Reading a minibinder's interface with a DUF2442 protein, one mutant at a time

The target is a bacterial DUF2442 domain-containing protein, or possibly one domain of it. The binder is a helical minibinder of 91 residues.

Target sequence: MNSLLKTPWVQVVEVIPLSGLRLKVRLTNGQELTLNLEPLIESRDAYWRLRQERYFRQVSIDPIGGICWPEGEDLAPDGLERYVYQ

Starting binder sequence: SGPMERFILNTADGWERTLRRYADQGDPDAAQALAMVIHLMKLTERYIREKAAKGGKIDEELAEDRDYILRVFGFLMIVVMELVKRHLAAQ

In silico complex, binder last:
Amino acid sequence: MNSLLKTPWVQVVEVIPLSGLRLKVRLTNGQELTLNLEPLIESRDAYWRLRQERYFRQVSIDPIGGICWPEGEDLAPDGLERYVYQ
Amino acid sequence: SGPMERFILNTADGWERTLRRYADQGDPDAAQALAMVIHLMKLTERYIREKAAKGGKIDEELAEDRDYILRVFGFLMIVVMELVKRHLAAQ
Repeated sequence: MNSLLKTPWVQVVEVIPLSGLRLKVRLTNGQELTLNLEPLIESRDAYWRLRQERYFRQVSIDPIGGICWPEGEDLAPDGLERYVYQ
Repeated sequence: SGPMERFILNTADGWERTLRRYADQGDPDAAQALAMVIHLMKLTERYIREKAAKGGKIDEELAEDRDYILRVFGFLMIVVMELVKRHLAAQ
């Protein structure tokens, strides 16, 4: 299939929730990253549900390759490397 | 909602109808683009709600969200244009 729908940004193709508000992700460019989202989640009131581990673990991948949760929280797939270090 | 958000949602609504028609005709690229357009509308509606909750002020977080929405919108404009060309050429 031609890549008509290949985005100019890397997409998340696999996401695995880890303890401590962390995610392991695999990207279309072959990279695997471990993201520490604790600073982001603790700093934004809109992310209050993500502070609950049971809810955080319900993470999924959206149709454009971003990260999302059931109640609408999301992270764009570009720039995720900024969360690799604490 | 502001004029940018309204333009995006109105345009995406039209794209959704067109893409659904092509997907119903068996075009798998149209079905995938449709899912992306539906997600764009969700991102834009969330942006509208969050901006309203902040009294209409655009802080750094909202500006990043807006910039991302615009990138997705621009990409889908190209995809929809190419799919329209494909289906017109097939008639």

The target's site is built mostly from loops, including the stretch from Leu4 to Trp9, Pro63 and Ile64, and Ala76 and Pro77. Charged residues such as Arg44, Asp62, Asp78 and Arg82 lie around them. The binder meets this surface with its second and third helices.

All structures and binding effects here come from computer prediction, and none from laboratory measurement. Mutations are always in the binder, and each mutant is made from and compared with the template, meaning the best design so far.

Q: Does E64D tend to improve or spoil binding to the target?

A: It is predicted to do neither, so the template stays. On the binder's third helix, Glu64 forms a salt bridge with the target's Arg82, and the shorter Asp64 still makes it. Binder Arg71 also gains contact with the target's Trp9, to no evident benefit.

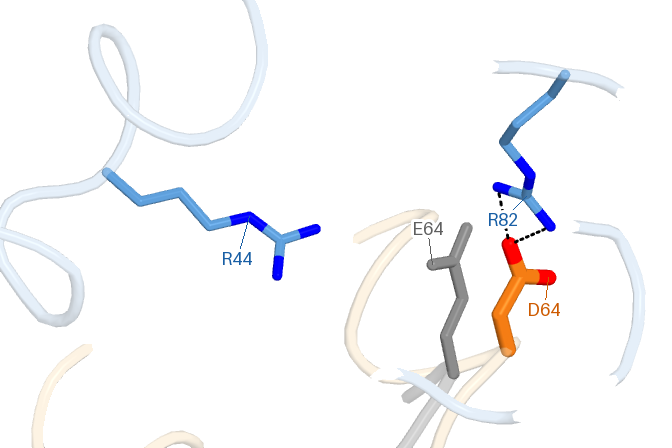
E64D near the target's Arg44 and Arg82, with the old side chain gray, the new one orange and target residues blue. In every panel, a dashed line is a polar contact in that particular model; the text goes by what most predictions agree on, which may be fewer bonds.

Q: True or false: Y68F would cost the binder some of its binding.

A: False; predicted binding improves, and this mutant becomes the template. Tyr68, on the third helix, rests against the target's Ile64, Ala76 and Pro77. Phe68 keeps those partners and adds Trp9. These surroundings are largely nonpolar, so they probably suit a ring without a hydroxyl, which is costly to shield from water.

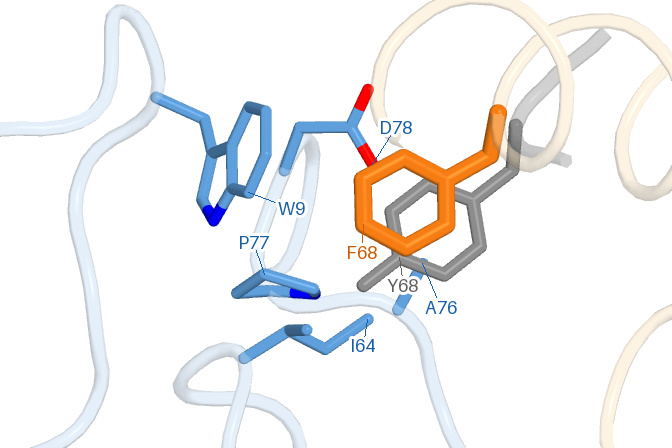
Y68F with the target's Trp9, Ile64, Ala76, Pro77 and Asp78.

Q: If the template acquires E64I, which way does binding move?

A: Upward, by prediction, and the mutation is carried forward. The binder's Ile64 gives up the salt bridge and only grazes the target's Arg82. Elsewhere, binder Glu50 gains a salt bridge with the target's Arg44, while binder Arg46 comes near that same positive charge. The bridge at position 64 seems dispensable, though the contacts do not clearly explain the gain.

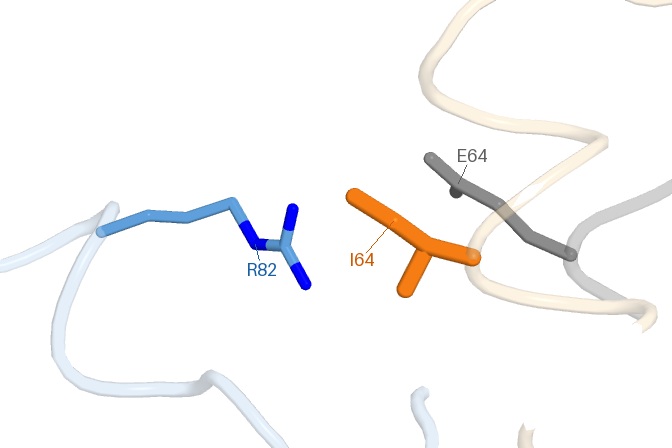
E64I beside the target's Arg82.

Q: I'm worried F68L might wreck binding. Should I be?

A: Yes, binding is predicted to worsen, and Phe68 stays. Leu68 still meets the target's Ile64, Ala76 and Pro77, but loses the contacts Phe68 makes with Trp9 and Asp78 in this template. Around the target's Arg44, both the Glu50 bridge and the close approach of binder Arg46 disappear. Leucine is hydrophobic too, but probably lacks the ring's reach and broad face.

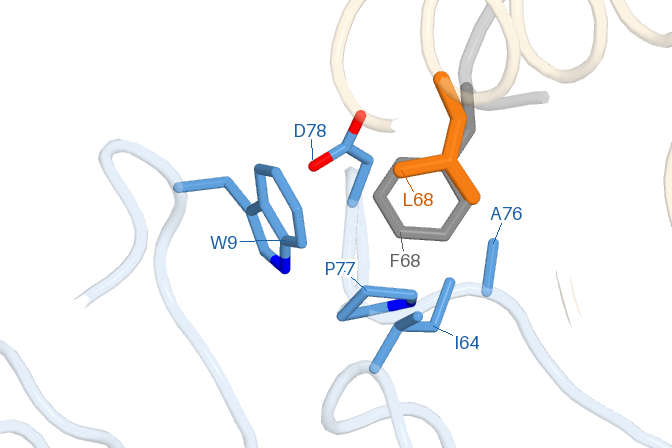
F68L with the target's Trp9, Ile64, Ala76, Pro77 and Asp78.

Q: Would you tell me whether I48V+K54S+D65A helps or harms binding?

A: It is predicted to help, and all three mutations join the template. Positions 48 and 54 are on the second helix and 65 is on the third; none touches the target steadily, before or after. Binder Arg46 now lies against the target's Gly72 and Glu73, clear of Arg44, which gains a salt bridge with binder Asp59. The effect looks indirect, and no single mutation can take the credit.

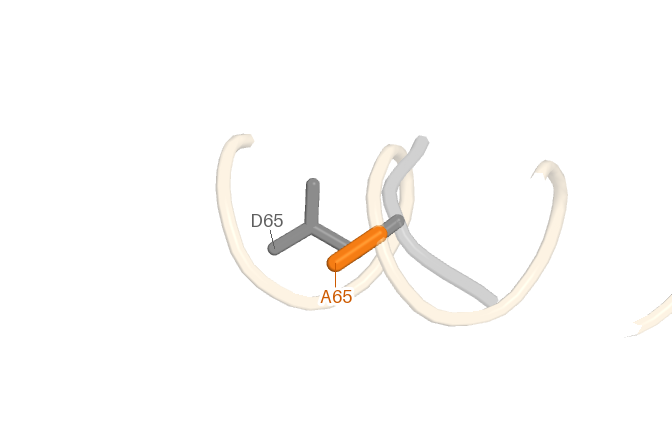
D65A, with no target residue close enough to be drawn.

Q: True or false: R71E would weaken binding.

A: False; predicted binding is retained, and the template is unchanged. Arg71, on the third helix, hydrogen-bonds to the backbone of the target's Pro8, leans on Trp9 and forms a salt bridge with Asp78. Glu71 keeps only the Trp9 contact, and binder Met36 also comes to touch Trp9. Tolerance of a charge reversal suggests that those polar links contribute little overall.

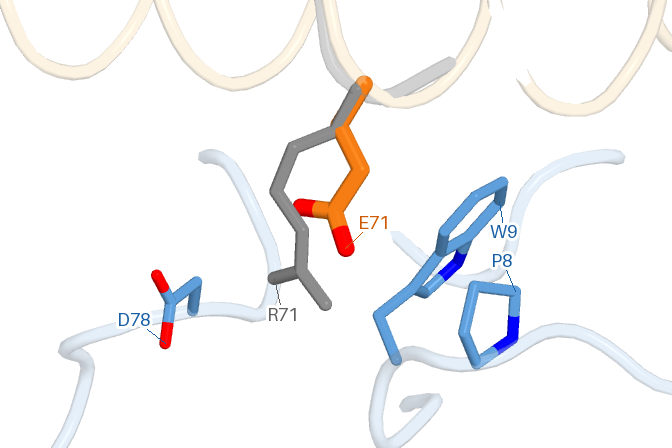
R71E with the target's Pro8, Trp9 and Asp78.

Q: Suppose the template acquires F68K+V72T+F75R. Where does binding go?

A: Sharply downward in the prediction, and the mutant is dropped. In the template, these third-helix residues cover nonpolar parts of the target: Phe68 and Val72 share Trp9 and Ile64, while Phe75 lies along Leu5 through Trp9. The mutant cannot be placed reliably, so its contacts are unknown. Putting charged and polar groups here probably destroys the hydrophobic center of the interface, though the blame cannot be divided.

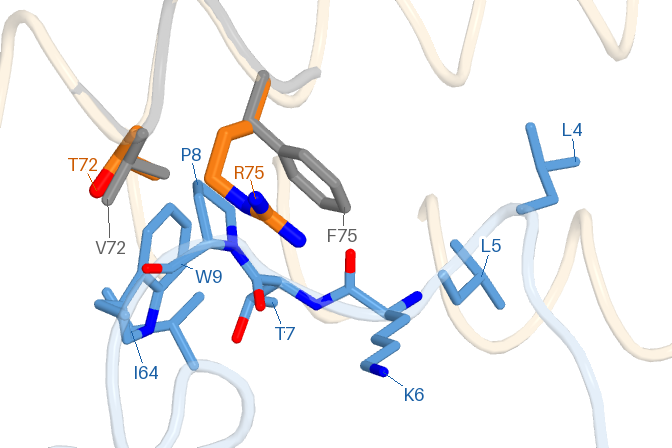
F75R and V72T, laid onto the earlier design's pose, with the target's Leu4 through Trp9 and Ile64.

Q: Should I worry that A35R+R71V+F75W might ruin binding?

A: No, predicted binding is about the same, and the template stands. Arg35, on the second helix, touches the target's Pro63 as alanine does. Val71 keeps Trp9 but loses the links to Pro8 and Asp78, and Trp75 covers the same stretch as Phe75. Binder Asp29 gains the target's Leu4, while binder Val79 loses Leu5. Position 75 seems to accept a larger aromatic ring, at least in this combination.

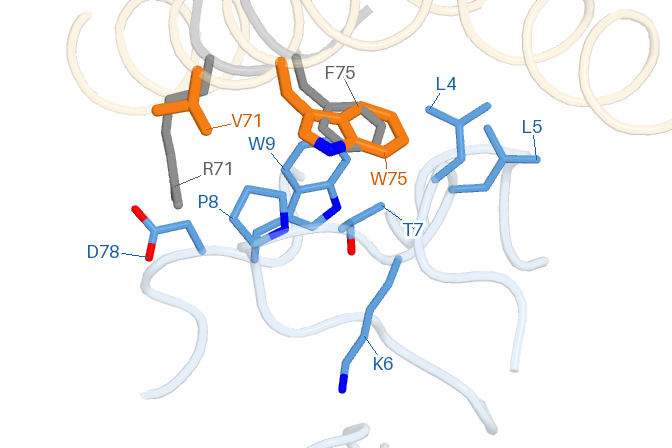
F75W and R71V with the target's Leu4 through Trp9 and Asp78.

Q: Does L62I tend to strengthen or weaken binding?

A: Neither, according to the prediction, so Leu62 remains. Both isomers, early in the third helix, just brush the target's Arg44. Binder Glu50 loses contact with the target's Ala46 at no apparent cost. So marginal a position probably has little reason to prefer either shape.

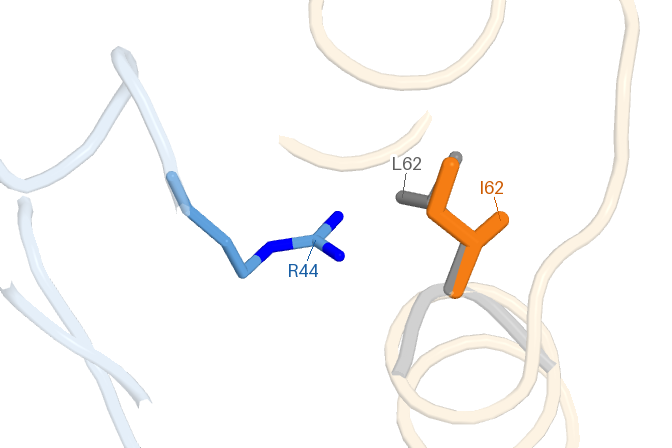
L62I beside the target's Arg44.

Q: True or false: V72L would give up some binding.

A: True, binding is predicted to fall, and Val72 is kept. Both side chains sit against the target's Trp9 and Ile64, so the contacts alone do not explain the loss. One plausible reading is that valine already fills this space and the longer leucine crowds it.

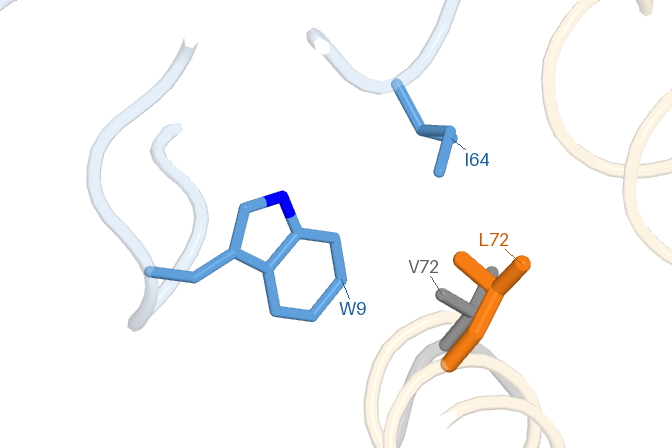
V72L with the target's Trp9 and Ile64.

Q: With E50M added to the template, which direction does binding take?

A: It is predicted to stay flat, and the mutation is set aside. Glu50, on the second helix, forms a salt bridge with the target's Arg44 and touches Ala46. Neutral Met50 only skims the target's Ala46 and Tyr47. The bridge may be expendable because binder Asp59 also pairs with Arg44.

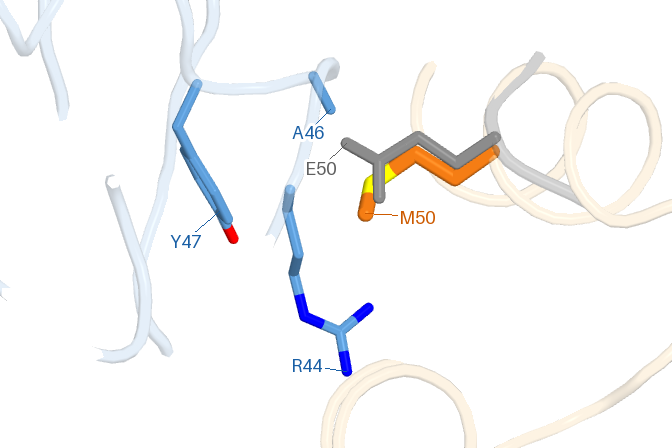
E50M with the target's Arg44, Ala46 and Tyr47.

Q: I'm uneasy about what R46K might do to binding. Should I be?

A: No, it is predicted to leave binding alone, and Arg46 stays. This second-helix arginine hydrogen-bonds to the backbone of the target's Gly72, rests on Gly72 and Glu73, and forms a salt bridge with Asp74. Lys46 loses the hydrogen bond and Glu73, but lies against Gly72 and Asp74 and keeps the bridge. Binder Glu50 slips off the target's Ala46. Either positive side chain appears to suit this acidic patch.

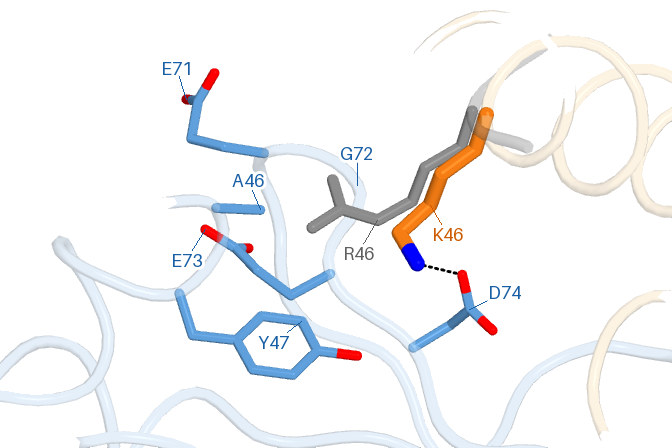
R46K with the target's Ala46, Tyr47 and Glu71 through Asp74.

Q: Could you say whether I64E+F68Y+M77F improves or spoils binding?

A: It is predicted to spoil it badly, and none of it is kept. Binder Ile64 now rests on the target's Arg82, whereas Glu64 hardly reaches it. Tyr68 loses the target's Trp9, and binder position 77 has no steady contact either way. Binder Arg46 also stops resting on Gly72, Asp59 loses its bridge to Arg44, and Glu61 leaves Leu40. Undoing two earlier gains probably hurts, but M77F may contribute too.

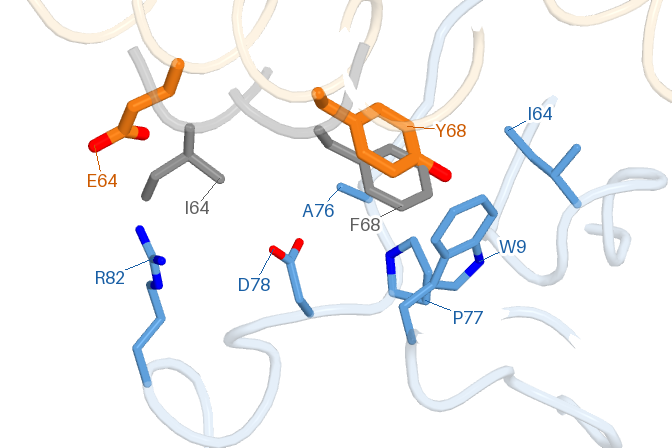
F68Y and I64E with the target's Trp9, Ile64, Ala76, Pro77, Asp78 and Arg82.

Q: True or false: F68Y alone would cost some binding.

A: True, predicted binding drops, so the template keeps Phe68. This time tyrosine touches all the same target residues, Trp9 included, while binder Arg71 loses its hydrogen bond to the Pro8 backbone. Merely reaching Trp9 is therefore not enough. A poorly accommodated hydroxyl is the likelier reason that tyrosine trails phenylalanine here.

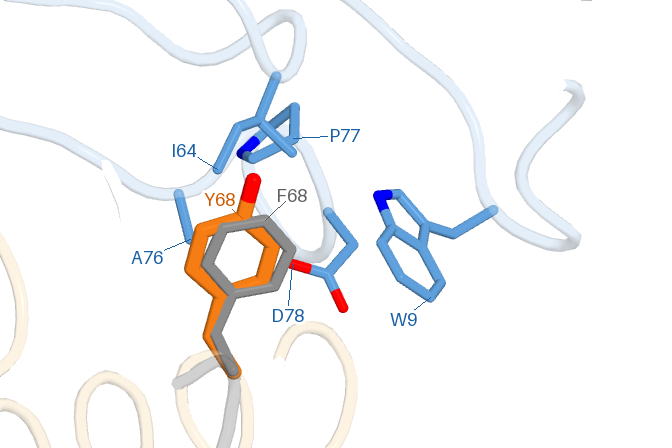
F68Y with the target's Trp9, Ile64, Ala76, Pro77 and Asp78.

Q: If the template takes on D29N, how does binding shift?

A: Hardly at all in the prediction, and Asp29 stays. On the second helix, it hydrogen-bonds to the target's Asn2 and touches Leu5. Asn29 keeps Leu5 and trades the hydrogen bond for contact with Met1. The negative charge seems unnecessary beside this end of the target's chain.

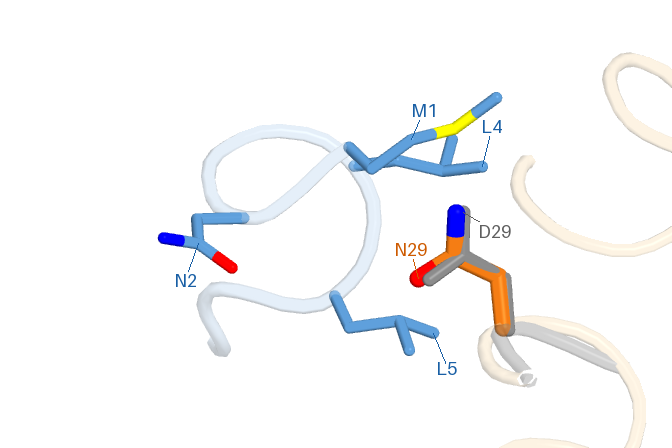
D29N with the target's Met1, Asn2, Leu4 and Leu5.

Q: I'm worried G74P might wreck binding. Is there cause?

A: Not by prediction; binding holds level, and the template is unchanged. Neither residue at this third-helix position makes steady contact with the target. Proline usually strains a helix because it lacks a backbone amide hydrogen, so this result is weak evidence that the real fold would tolerate it.

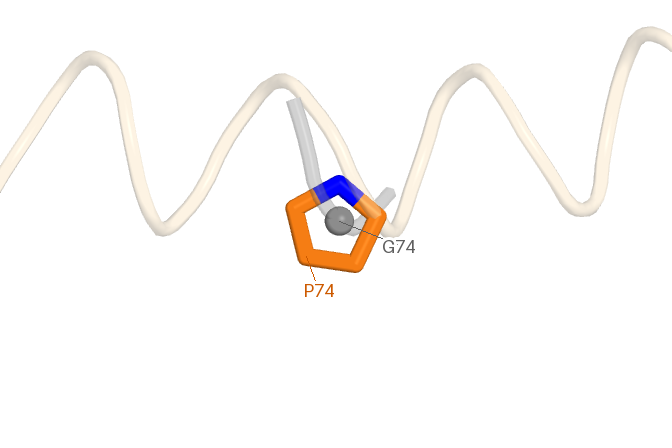
G74P, with no target residue near enough to be drawn.

Q: Does M36F tend to help or hinder binding?

A: It is predicted to do neither, and Met36 remains. On the second helix, methionine touches the target's Pro63 and Ile64, while Phe36 meets Leu5, Thr7 and Ile64. Binder Asp29 gains Leu4, but binder Ala35 loses Pro63 and Val72 loses the target's Ile64. The ring appears to redistribute the packing without improving it.

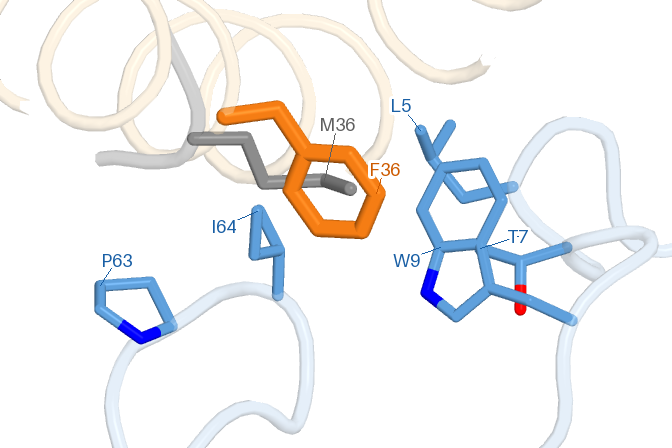
M36F with the target's Leu5, Thr7, Trp9, Pro63 and Ile64.

Q: True or false: E60R would take away some binding.

A: False; binding is predicted to hold, and the template stays as it is. Glu60, near the start of the third helix, makes only glancing contact with the target's Arg82. Arg60 puts a like charge nearby, but flexible side chains at an interface's edge can probably let water screen the repulsion.

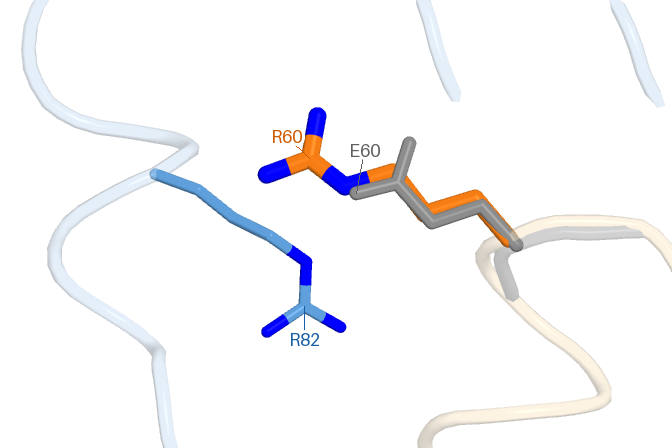
E60R beside the target's Arg82.

Q: Were the template to acquire R71Q, which way would binding go?

A: Probably nowhere; the prediction is flat, and Arg71 is kept. Gln71 touches the target's Trp9 but loses the Pro8 hydrogen bond and the Asp78 salt bridge, while binder Glu50 loses Ala46. As with glutamate and valine at this position, the Trp9 contact survives and the polar links appear optional.

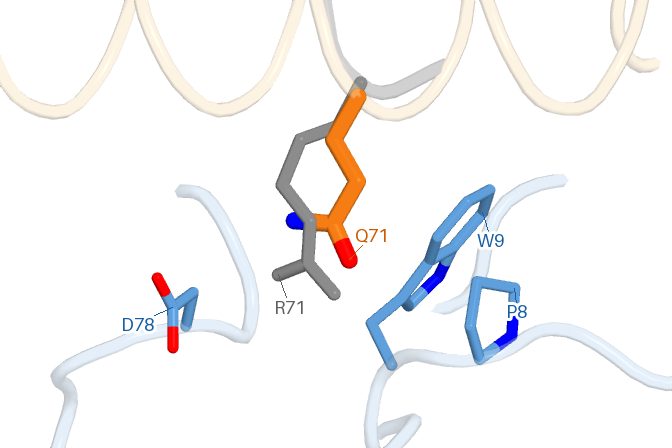
R71Q with the target's Pro8, Trp9 and Asp78.

The best design overall carries I48V+K54S+E64I+D65A+Y68F. It is predicted to bind far better than the starting binder, and its interface is modelled with confidence.

Final binder sequence: SGPMERFILNTADGWERTLRRYADQGDPDAAQALAMVIHLMKLTERYVREKAASGGKIDEELAIARDFILRVFGFLMIVVMELVKRHLAAQ

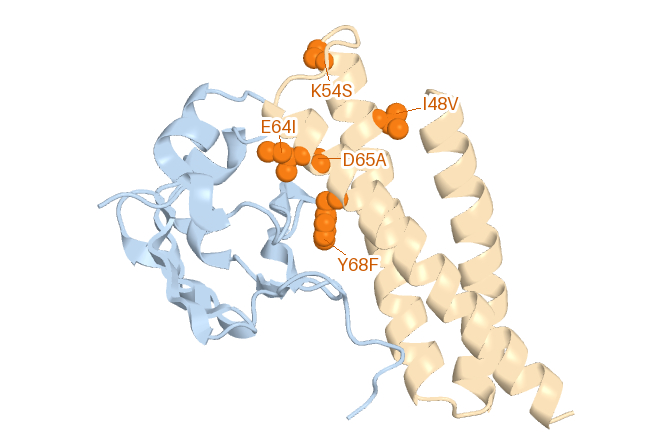
The whole final complex, with the target pale blue, the binder pale orange and the side chains that differ from the start as orange spheres.

The predictions favor a closely fitted hydrophobic center over the target's Trp9 and Ile64. Binder position 68 does best with phenylalanine, ahead of tyrosine or leucine, and 72 prefers compact valine to leucine. Position 75 lays an aromatic ring along the target's Leu5 through Trp9, and 36 accepts methionine or phenylalanine. At binder position 64, isoleucine is favored over an acidic partner for the target's Arg82. Val48, Ser54 and Ala65 are favored as a set, apparently acting indirectly.

Around that center, the models show binder His39 hydrogen-bonding to the target's Asp62, and binder Val79 and Leu83 covering Leu4, though these positions are untested. Arginine or lysine serves at 46, opposite the target's Asp74, while the charges at binder positions 29, 50, 60 and 71 can each be changed with little predicted effect. What the predictions argue against is adding a hydroxyl or losing the ring at 68, lengthening the side chain at 72, and making 68, 72 and 75 polar or charged together.